# Fitting a minibinder to a Sel1 repeat protein

How do we cover a greasy patch when its rim is full of charges? That is the problem posed by our target, a Sel1 repeat family protein from Gammaproteobacteria, whose helices present nonpolar side chains bordered by lysines and glutamates. Plausible as they may look, all the structures and binding effects here are computed, not measured.

Here is the target: MRFLPESKVRAGLLLLVMVMPVWATEPSEQLLLKADNGDVSAMFQMGVAFLSGKVSSSHSGKALQYLEQVASSHQSELSSQAKTWLGRAYRDALSGTDKDLKKSFSYFEQAAGKEGKNPEAQYELGKAYLNGMGTDRNLIAAYMWTAISLHKTSSVEAQAKEQKQQLTGMLNDLQLEKARELVTQLETLYLN

And here is our starting binder, 63 residues long: SREREFRRLQRDTERAADAAADAGDWDRHSALLGAFLVEVARRGLPGDSAIKFLIREFAAIFS

Folding the sequences together gives this model.
């Protein structure tokens, strides 16, 4: 714990006071070296840590580069997770990323589909259709992807349940019946 | 190819499904889209493209 020297500032309260600083920590040098040497898991960990704001350094500008390499890798689970984070980065302009909703939608779509089957990306894709983010608004697609995301446990399960409840209230009986039929068909043919 | 085969199947399905939607026969509309998915899977045709097509066809019920 550091405090200002008494000889310089009378009132630590001067800064006060109402200040609630948030400090990011330095990244592991060993993890950075592994990421720079092409270790896919290390690249993923560093990319996520930088995008989430948990660490910062002069290397934080590499976050997208790390995750793009993971997304292109042969490790399908990490690839779909990296695409999900890239989708969030372009949606929310994380770590100085330029906002690009179409690129965001494309990454979620890649991670959600037959190859990735990522439940977090399926939820985010549902949210993108619900809000018209990088795509035209489409309540059937929103319901479908949100419902599909719930067939696997994930970090967004509570949010996906809430989103599905919201969508259920926005659809009439016929729309809801057909949306549920579509979910059943896709589950039978593509997700099992 | 597979792309040509997919497009032919999609076009045939789209024509029948649009006619069903125009007639308000939503049970037939759903059955046609379900049969399309079965054929896509059976023939090994592009699944992600099939999902995009289904999303577009189901939008007819909302507008």
């Amino acid at each position: 714990m550091r405090f200002l020297p008494e000889s310089k500032v009378r009132a630590g309260l001067l800064l006060l006071v109402m200040v609630m600083p948030v400090w990011a920590t330095e990244p592991s040098e060993q993890l950075l070296l592994k990421a720079d040497n092409g270790d896919v898991s290390a690249m993923f960990q560093m990319g996520v840590a930088f995008l989430s704001g948990k660490v910062s350094s002069s290397h934080s500008g590499k976050a997208l580069q790390y995750l793009e390499q993971v997304a292109s890798s042969h490790q399908s689970e990490l690839s779909s997770q990296a695409k999900t984070w890239l989708g969030r980065a372009y949606r929310d302009a994380l770590s100085g990323t330029d906002k690009d909703l179409k690129k965001s939608f494309s990454y979620f779509e890649q991670a959600a589909g037959k190859e990735g089957k990522n439940p977090e990306a399926q939820y985010e894709l549902g949210k993108a259709y619900l809000n018209g983010m990088g795509t035209d608004r489409n309540l059937i697609a929103a319901y479908m992807w949100t419902a599909i995301s719930l067939h696997k446990t994930s970090s967004v399960e509570a949010q996906a349940k809430e989103q599905k409840q919201q969508l259920t209230g926005m659809l009439n009986d016929l729309q809801l019946e057909k949306a549920r039929e579509l979910v059943t068909q896709l589950e039978t043919l593509y997700l099992n | 190819s597979r792309e040509r085969e997919f497009r032919r199947l999609q076009r045939d399905t789209e024509r029948a499904a649009d006619a069903a939607a125009d007639a308000g026969d939503w049970d037939r509309h759903s059955a046609l889209l379900g049969a399309f998915l079965v054929e896509v899977a059976r023939r090994g045709l592009p699944g992600d493209s099939a999902i995009k097509f289904l999303i577009r066809e189901f939008a007819a019920i909302f507008s």

Each round edits the baseline, meaning the best design so far, and is compared with it. Edited residues always belong to the binder, and the partners they touch belong to the target.

## Phe58Met

We begin in the binder's third helix with Phe58Met. The phenylalanine rests against Ile140, Lys178 and Leu182. Following this edit, the target is predicted to be bound about as well as by the baseline, so Phe58 stays. Methionine reaches the same partners, which suggests that a flexible nonpolar chain can stand in for the ring.

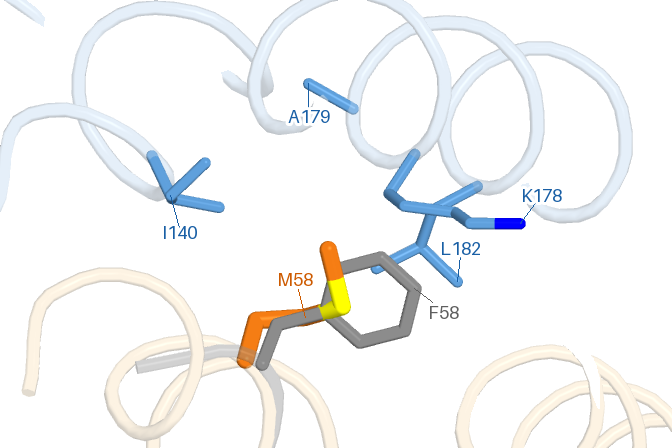
Phe58Met, with the old side chain gray, the new one orange, and target residues Ile140, Lys178, Ala179 and Leu182 blue. Here and below, any dashes link polar atoms that lie close in one sampled model; the discussion ignores those that don't recur across predictions.

## Ser30Glu

In the second helix, Ser30Glu replaces a serine that hydrogen bonds to Lys178 and Glu181. Weighed against the baseline, its predicted binding is judged worse, and we keep serine. The variant cannot be placed reliably on the target, so we have no contacts to explain the loss.

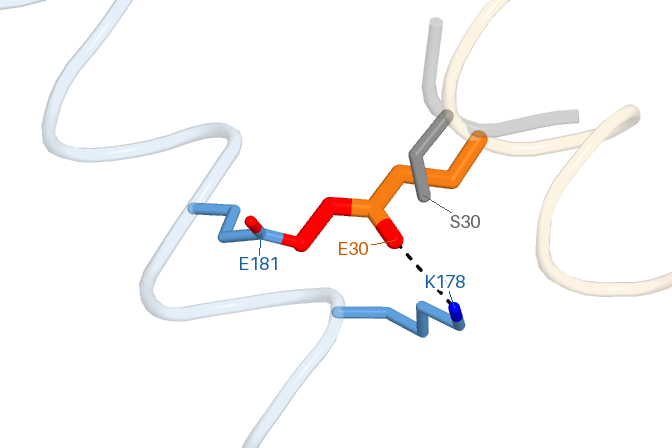
Ser30Glu beside the target's Lys178 and Glu181.

## Asp48Glu

Asp48Glu lengthens a third-helix acid that hydrogen bonds to the backbone of Lys114. Next to the baseline, this variant is expected to bind worse, and we set it aside. Its bound position is uncertain, but since the charge is unchanged, we may suspect that length matters.

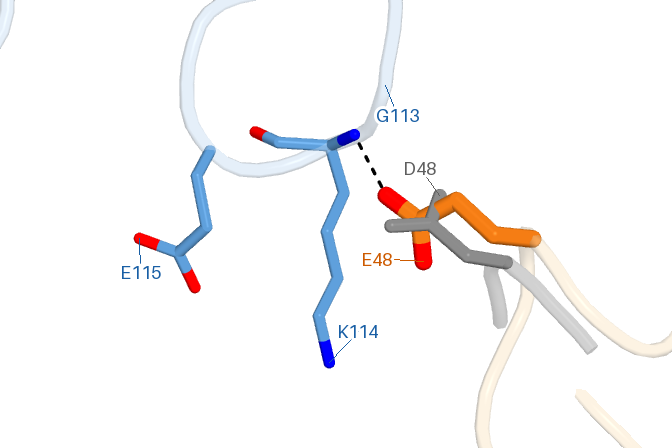
Asp48Glu with target residues Gly113, Lys114 and Glu115.

## Phe62Pro

Near the binder's tail, Phe62Pro removes a loop aromatic that lies against Ile140, Leu171 and Gln175. Basically, the edit pushes predicted binding sharply upward, and it enters the baseline. Proline gives up that packing, and its backbone hydrogen bonds to Asn172. Because proline restricts backbone rotation, it may hold the tail in a favorable shape, though the contacts alone hardly explain so large a gain.

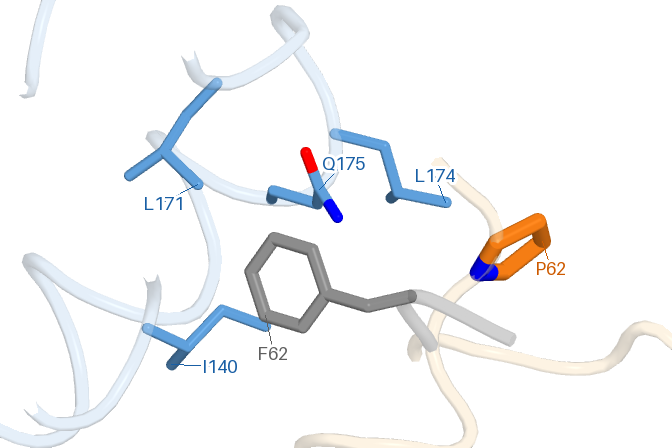
Phe62Pro among the target's Ile140, Leu171, Leu174 and Gln175.

## Ser30Tyr

Ser30Tyr puts a ring where serine now touches and hydrogen bonds to Lys178. The modelled interface is likely far worse than the baseline's, so serine remains. Tyrosine still touches Lys178 but loses the hydrogen bond, and the binder's Lys52 loses its salt bridge to Glu109. Perhaps the extra bulk shifts the whole binder.

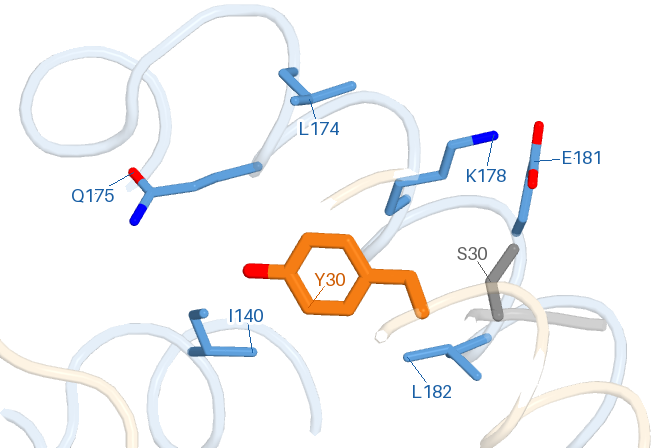
Ser30Tyr with nearby target residues, including Lys178, Glu181 and Leu182.

## Phe58Met alongside Pro62

We return to Phe58Met, now in a baseline whose Phe58 touches Ile140 and Leu182. Following the edit, we expect the target to be bound better, and Met58 is carried forward. Methionine keeps both partners and adds Lys178, whose long carbon stem can serve as a packing surface. The binder's Pro62 is the only sequence difference from the earlier attempt, so one edit's value apparently depends on its neighbors.

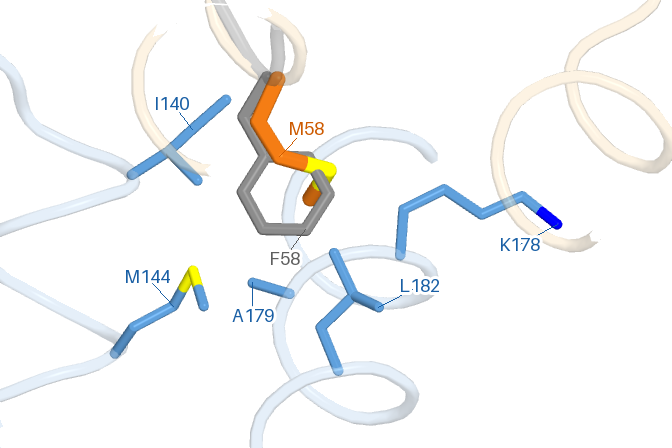
Phe58Met amid the target's Ile140, Met144, Lys178, Ala179 and Leu182.

## Gly34Ser

Gly34Ser adds a small polar side chain in the second helix, where glycine only grazes Leu182 and Gln185. Set against the baseline, its computed binding is judged about equivalent, and glycine stays. Serine hydrogen bonds to Gln185, but that may merely replace bonds both groups would otherwise make with water.

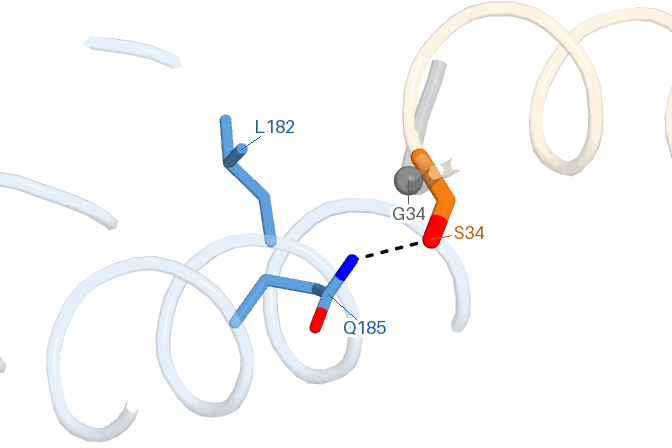
Gly34Ser facing the target's Leu182 and Gln185.

## Asp48Trp

Asp48Trp replaces the aspartate that touches Gly113 and bonds to the Lys114 backbone. Next to the baseline, the variant binds worse in the prediction, so we retain aspartate. Tryptophan lies against Lys117, Ile148 and Leu191 instead. Taken with the glutamate result, this suggests that a short acid fits the target's loop in a way that new packing cannot repay.

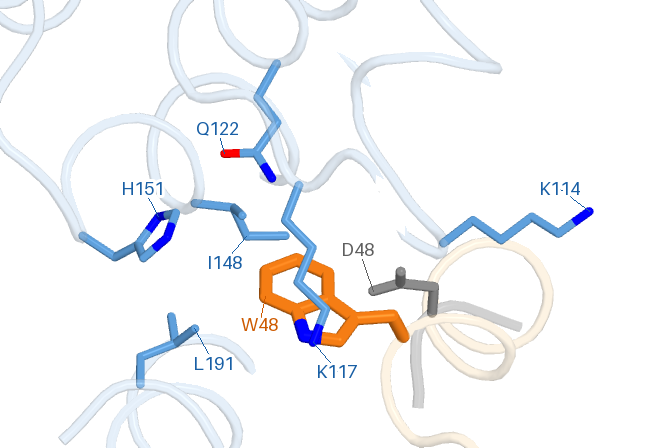
Asp48Trp, with the old binder overlaid on the new pose, near target residues including Lys114, Lys117, Ile148 and Leu191.

## Gly34Ala

Gly34Ala adds just a methyl group to the glycine skimming Leu182 and Gln185. Basically, it moves predicted binding nowhere, and the baseline stands. The alanine backbone hydrogen bonds to Gln185, while the binder's Leu37 picks up Gln185 and Leu189. More contacts, we see, need not mean a better design.

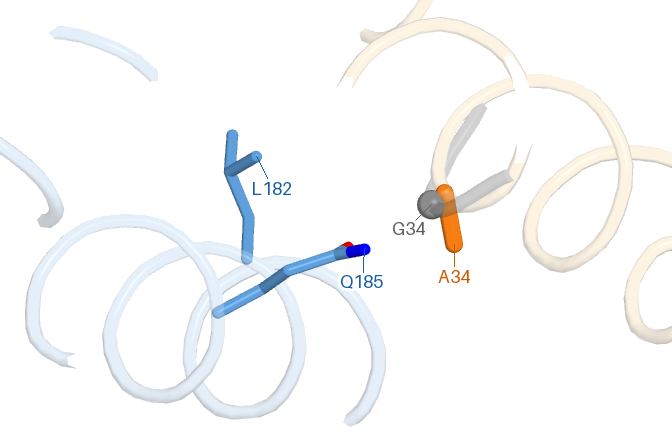
Gly34Ala opposite target residues Leu182 and Gln185.

## Ile55Leu

Ile55Leu moves a branch point in a third-helix side chain that sits against Ala141 and Trp145. The computed interface is likely better than the baseline's, and we adopt leucine. It keeps those partners, adds Met144 and makes a backbone hydrogen bond to Asn138, although the binder's Ser30 loses its bond to Glu181. The two side chains are isomers, so the gain probably comes from shape, or from leucine's greater ease in a helix.

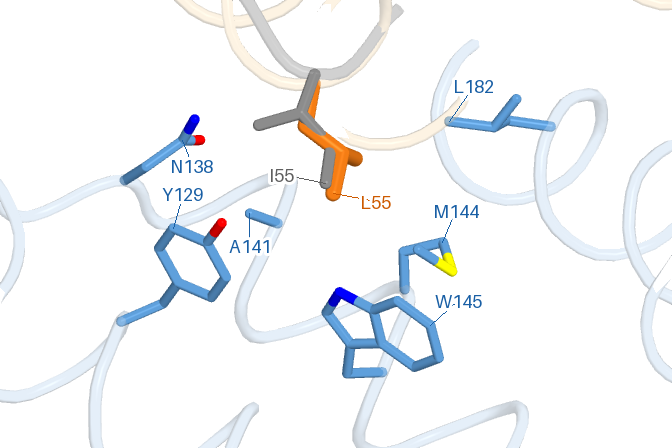
Ile55Leu with target residues including Asn138, Ala141, Met144 and Trp145.

## Lys52Arg

On the same helix, Lys52Arg exchanges the base that touches Glu109 and forms a salt bridge with it. Following this edit, the target is expected to be held about as well as before, so lysine stays. Arginine preserves the bridge, while the binder's Leu55 loses touch with Trp145. Either positive group seems adequate.

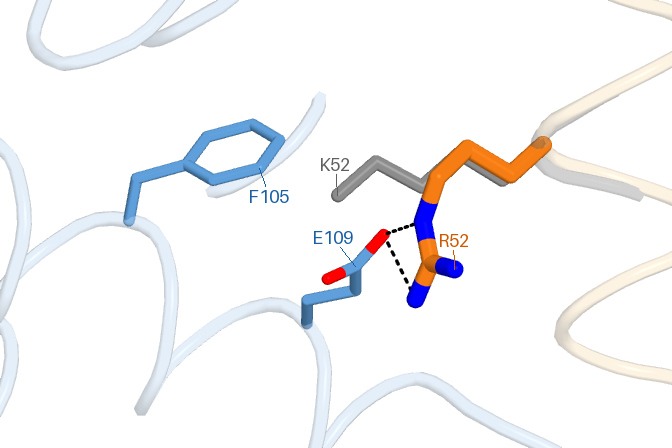
Lys52Arg near the target's Phe105 and Glu109.

## Ser30Arg

Ser30Arg brings a long, positive side chain to the spot where serine bonds to Lys178. Compared with the baseline, its predicted binding is judged far worse, and we drop it. Arginine forms salt bridges with Glu177 and Glu181, but it also puts its charge near Lys178, which loses its bridge to the binder's Asp27. Acidic, aromatic and basic replacements have all lost here, so size is the likeliest common cause.

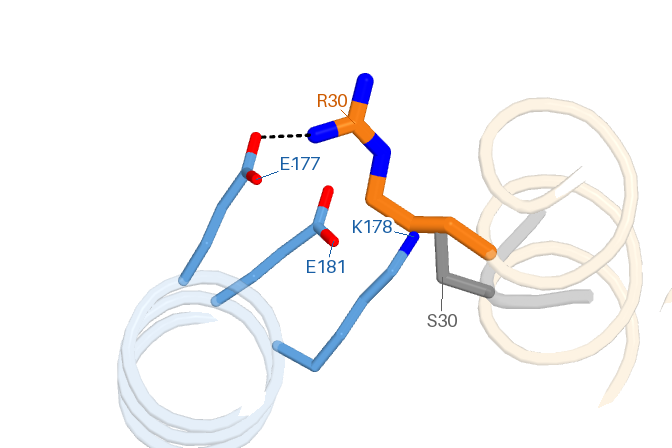
Ser30Arg among the target's Glu177, Lys178 and Glu181.

## Leu54Val

Leu54Val shortens a third-helix residue that only brushes Leu182. Next to the baseline, this variant is predicted to bind better, and we keep it. Valine settles against Leu182, while the binder's Ala41 gains contact with Tyr190 and its Ile51 with Leu191. The smaller side chain may let the helices seat more closely.

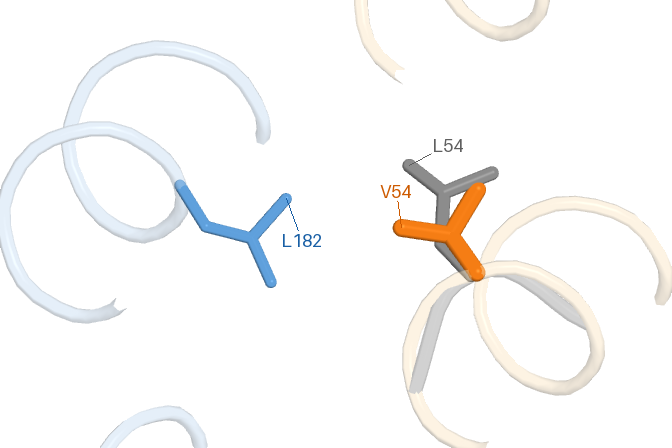
Leu54Val beside the target's Leu182.

## Arg56Thr

Arg56Thr removes a charge from the third helix, where arginine scarcely reaches Asn138. Basically, computed binding goes neither up nor down, and arginine remains. Threonine makes the same glancing contact, suggesting that this position contributes little.

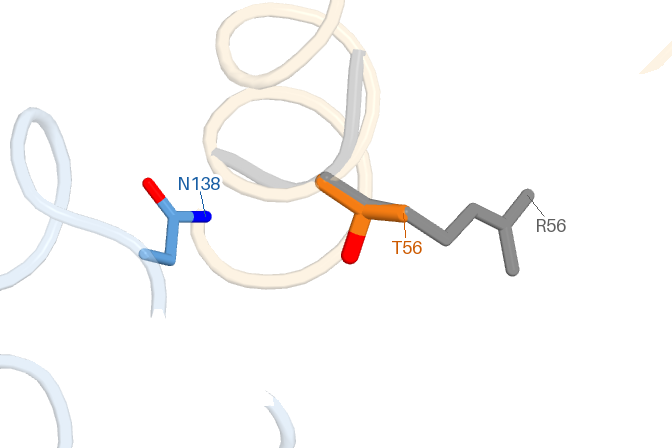
Arg56Thr near the target's Asn138.

## Asp27Glu

Asp27Glu extends a second-helix acid that pairs with Lys178 while lying close to the negative Glu177. The modelled interface is likely about equal to the baseline's, so we keep aspartate. Glutamate has the same attraction and the same repulsion, presumably leaving the balance unchanged.

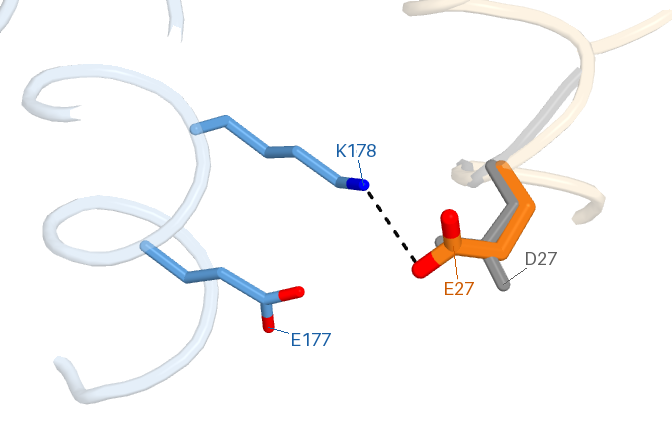
Asp27Glu with target residues Glu177 and Lys178.

## Leu54Val/Ile55Leu/Phe58Met/Phe62Pro

Our best design carries Leu54Val/Ile55Leu/Phe58Met/Phe62Pro. It is predicted to bind far better than the start, and its interface is modelled with confidence.

Its sequence is: SREREFRRLQRDTERAADAAADAGDWDRHSALLGAFLVEVARRGLPGDSAIKFVLREMAAIPS

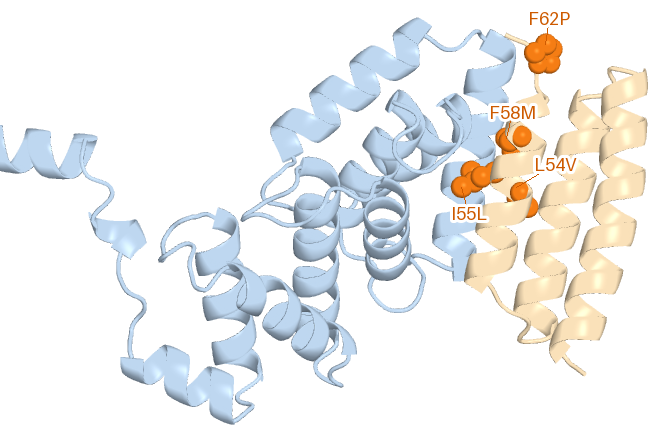
The final complex, with the target pale blue, the binder pale orange, and side chains that differ from the start as orange spheres.

So what does this target want? The predictions favor a nonpolar face of moderately sized side chains, with the binder's Ile51, Val54, Leu55 and Met58 covering the target's Ile140, Ala141, Met144, Trp145, Leu182 and Leu186. The binder's Trp26, Leu37 and Ile61 extend that surface, though we have not varied them, and proline is strongly preferred to phenylalanine at position 62.

Around the rim, the predictions favor a small serine at binder position 30 and an acid at 27 for the target's Lys178, aspartate at 48 for the Lys114 backbone, and a positive residue at 52 for Glu109. Binder position 34 accepts glycine, alanine or serine, and 56 does as well with threonine as with arginine. What they warn against is a larger side chain at 30 or 48, even one that offers new salt bridges or fresh packing.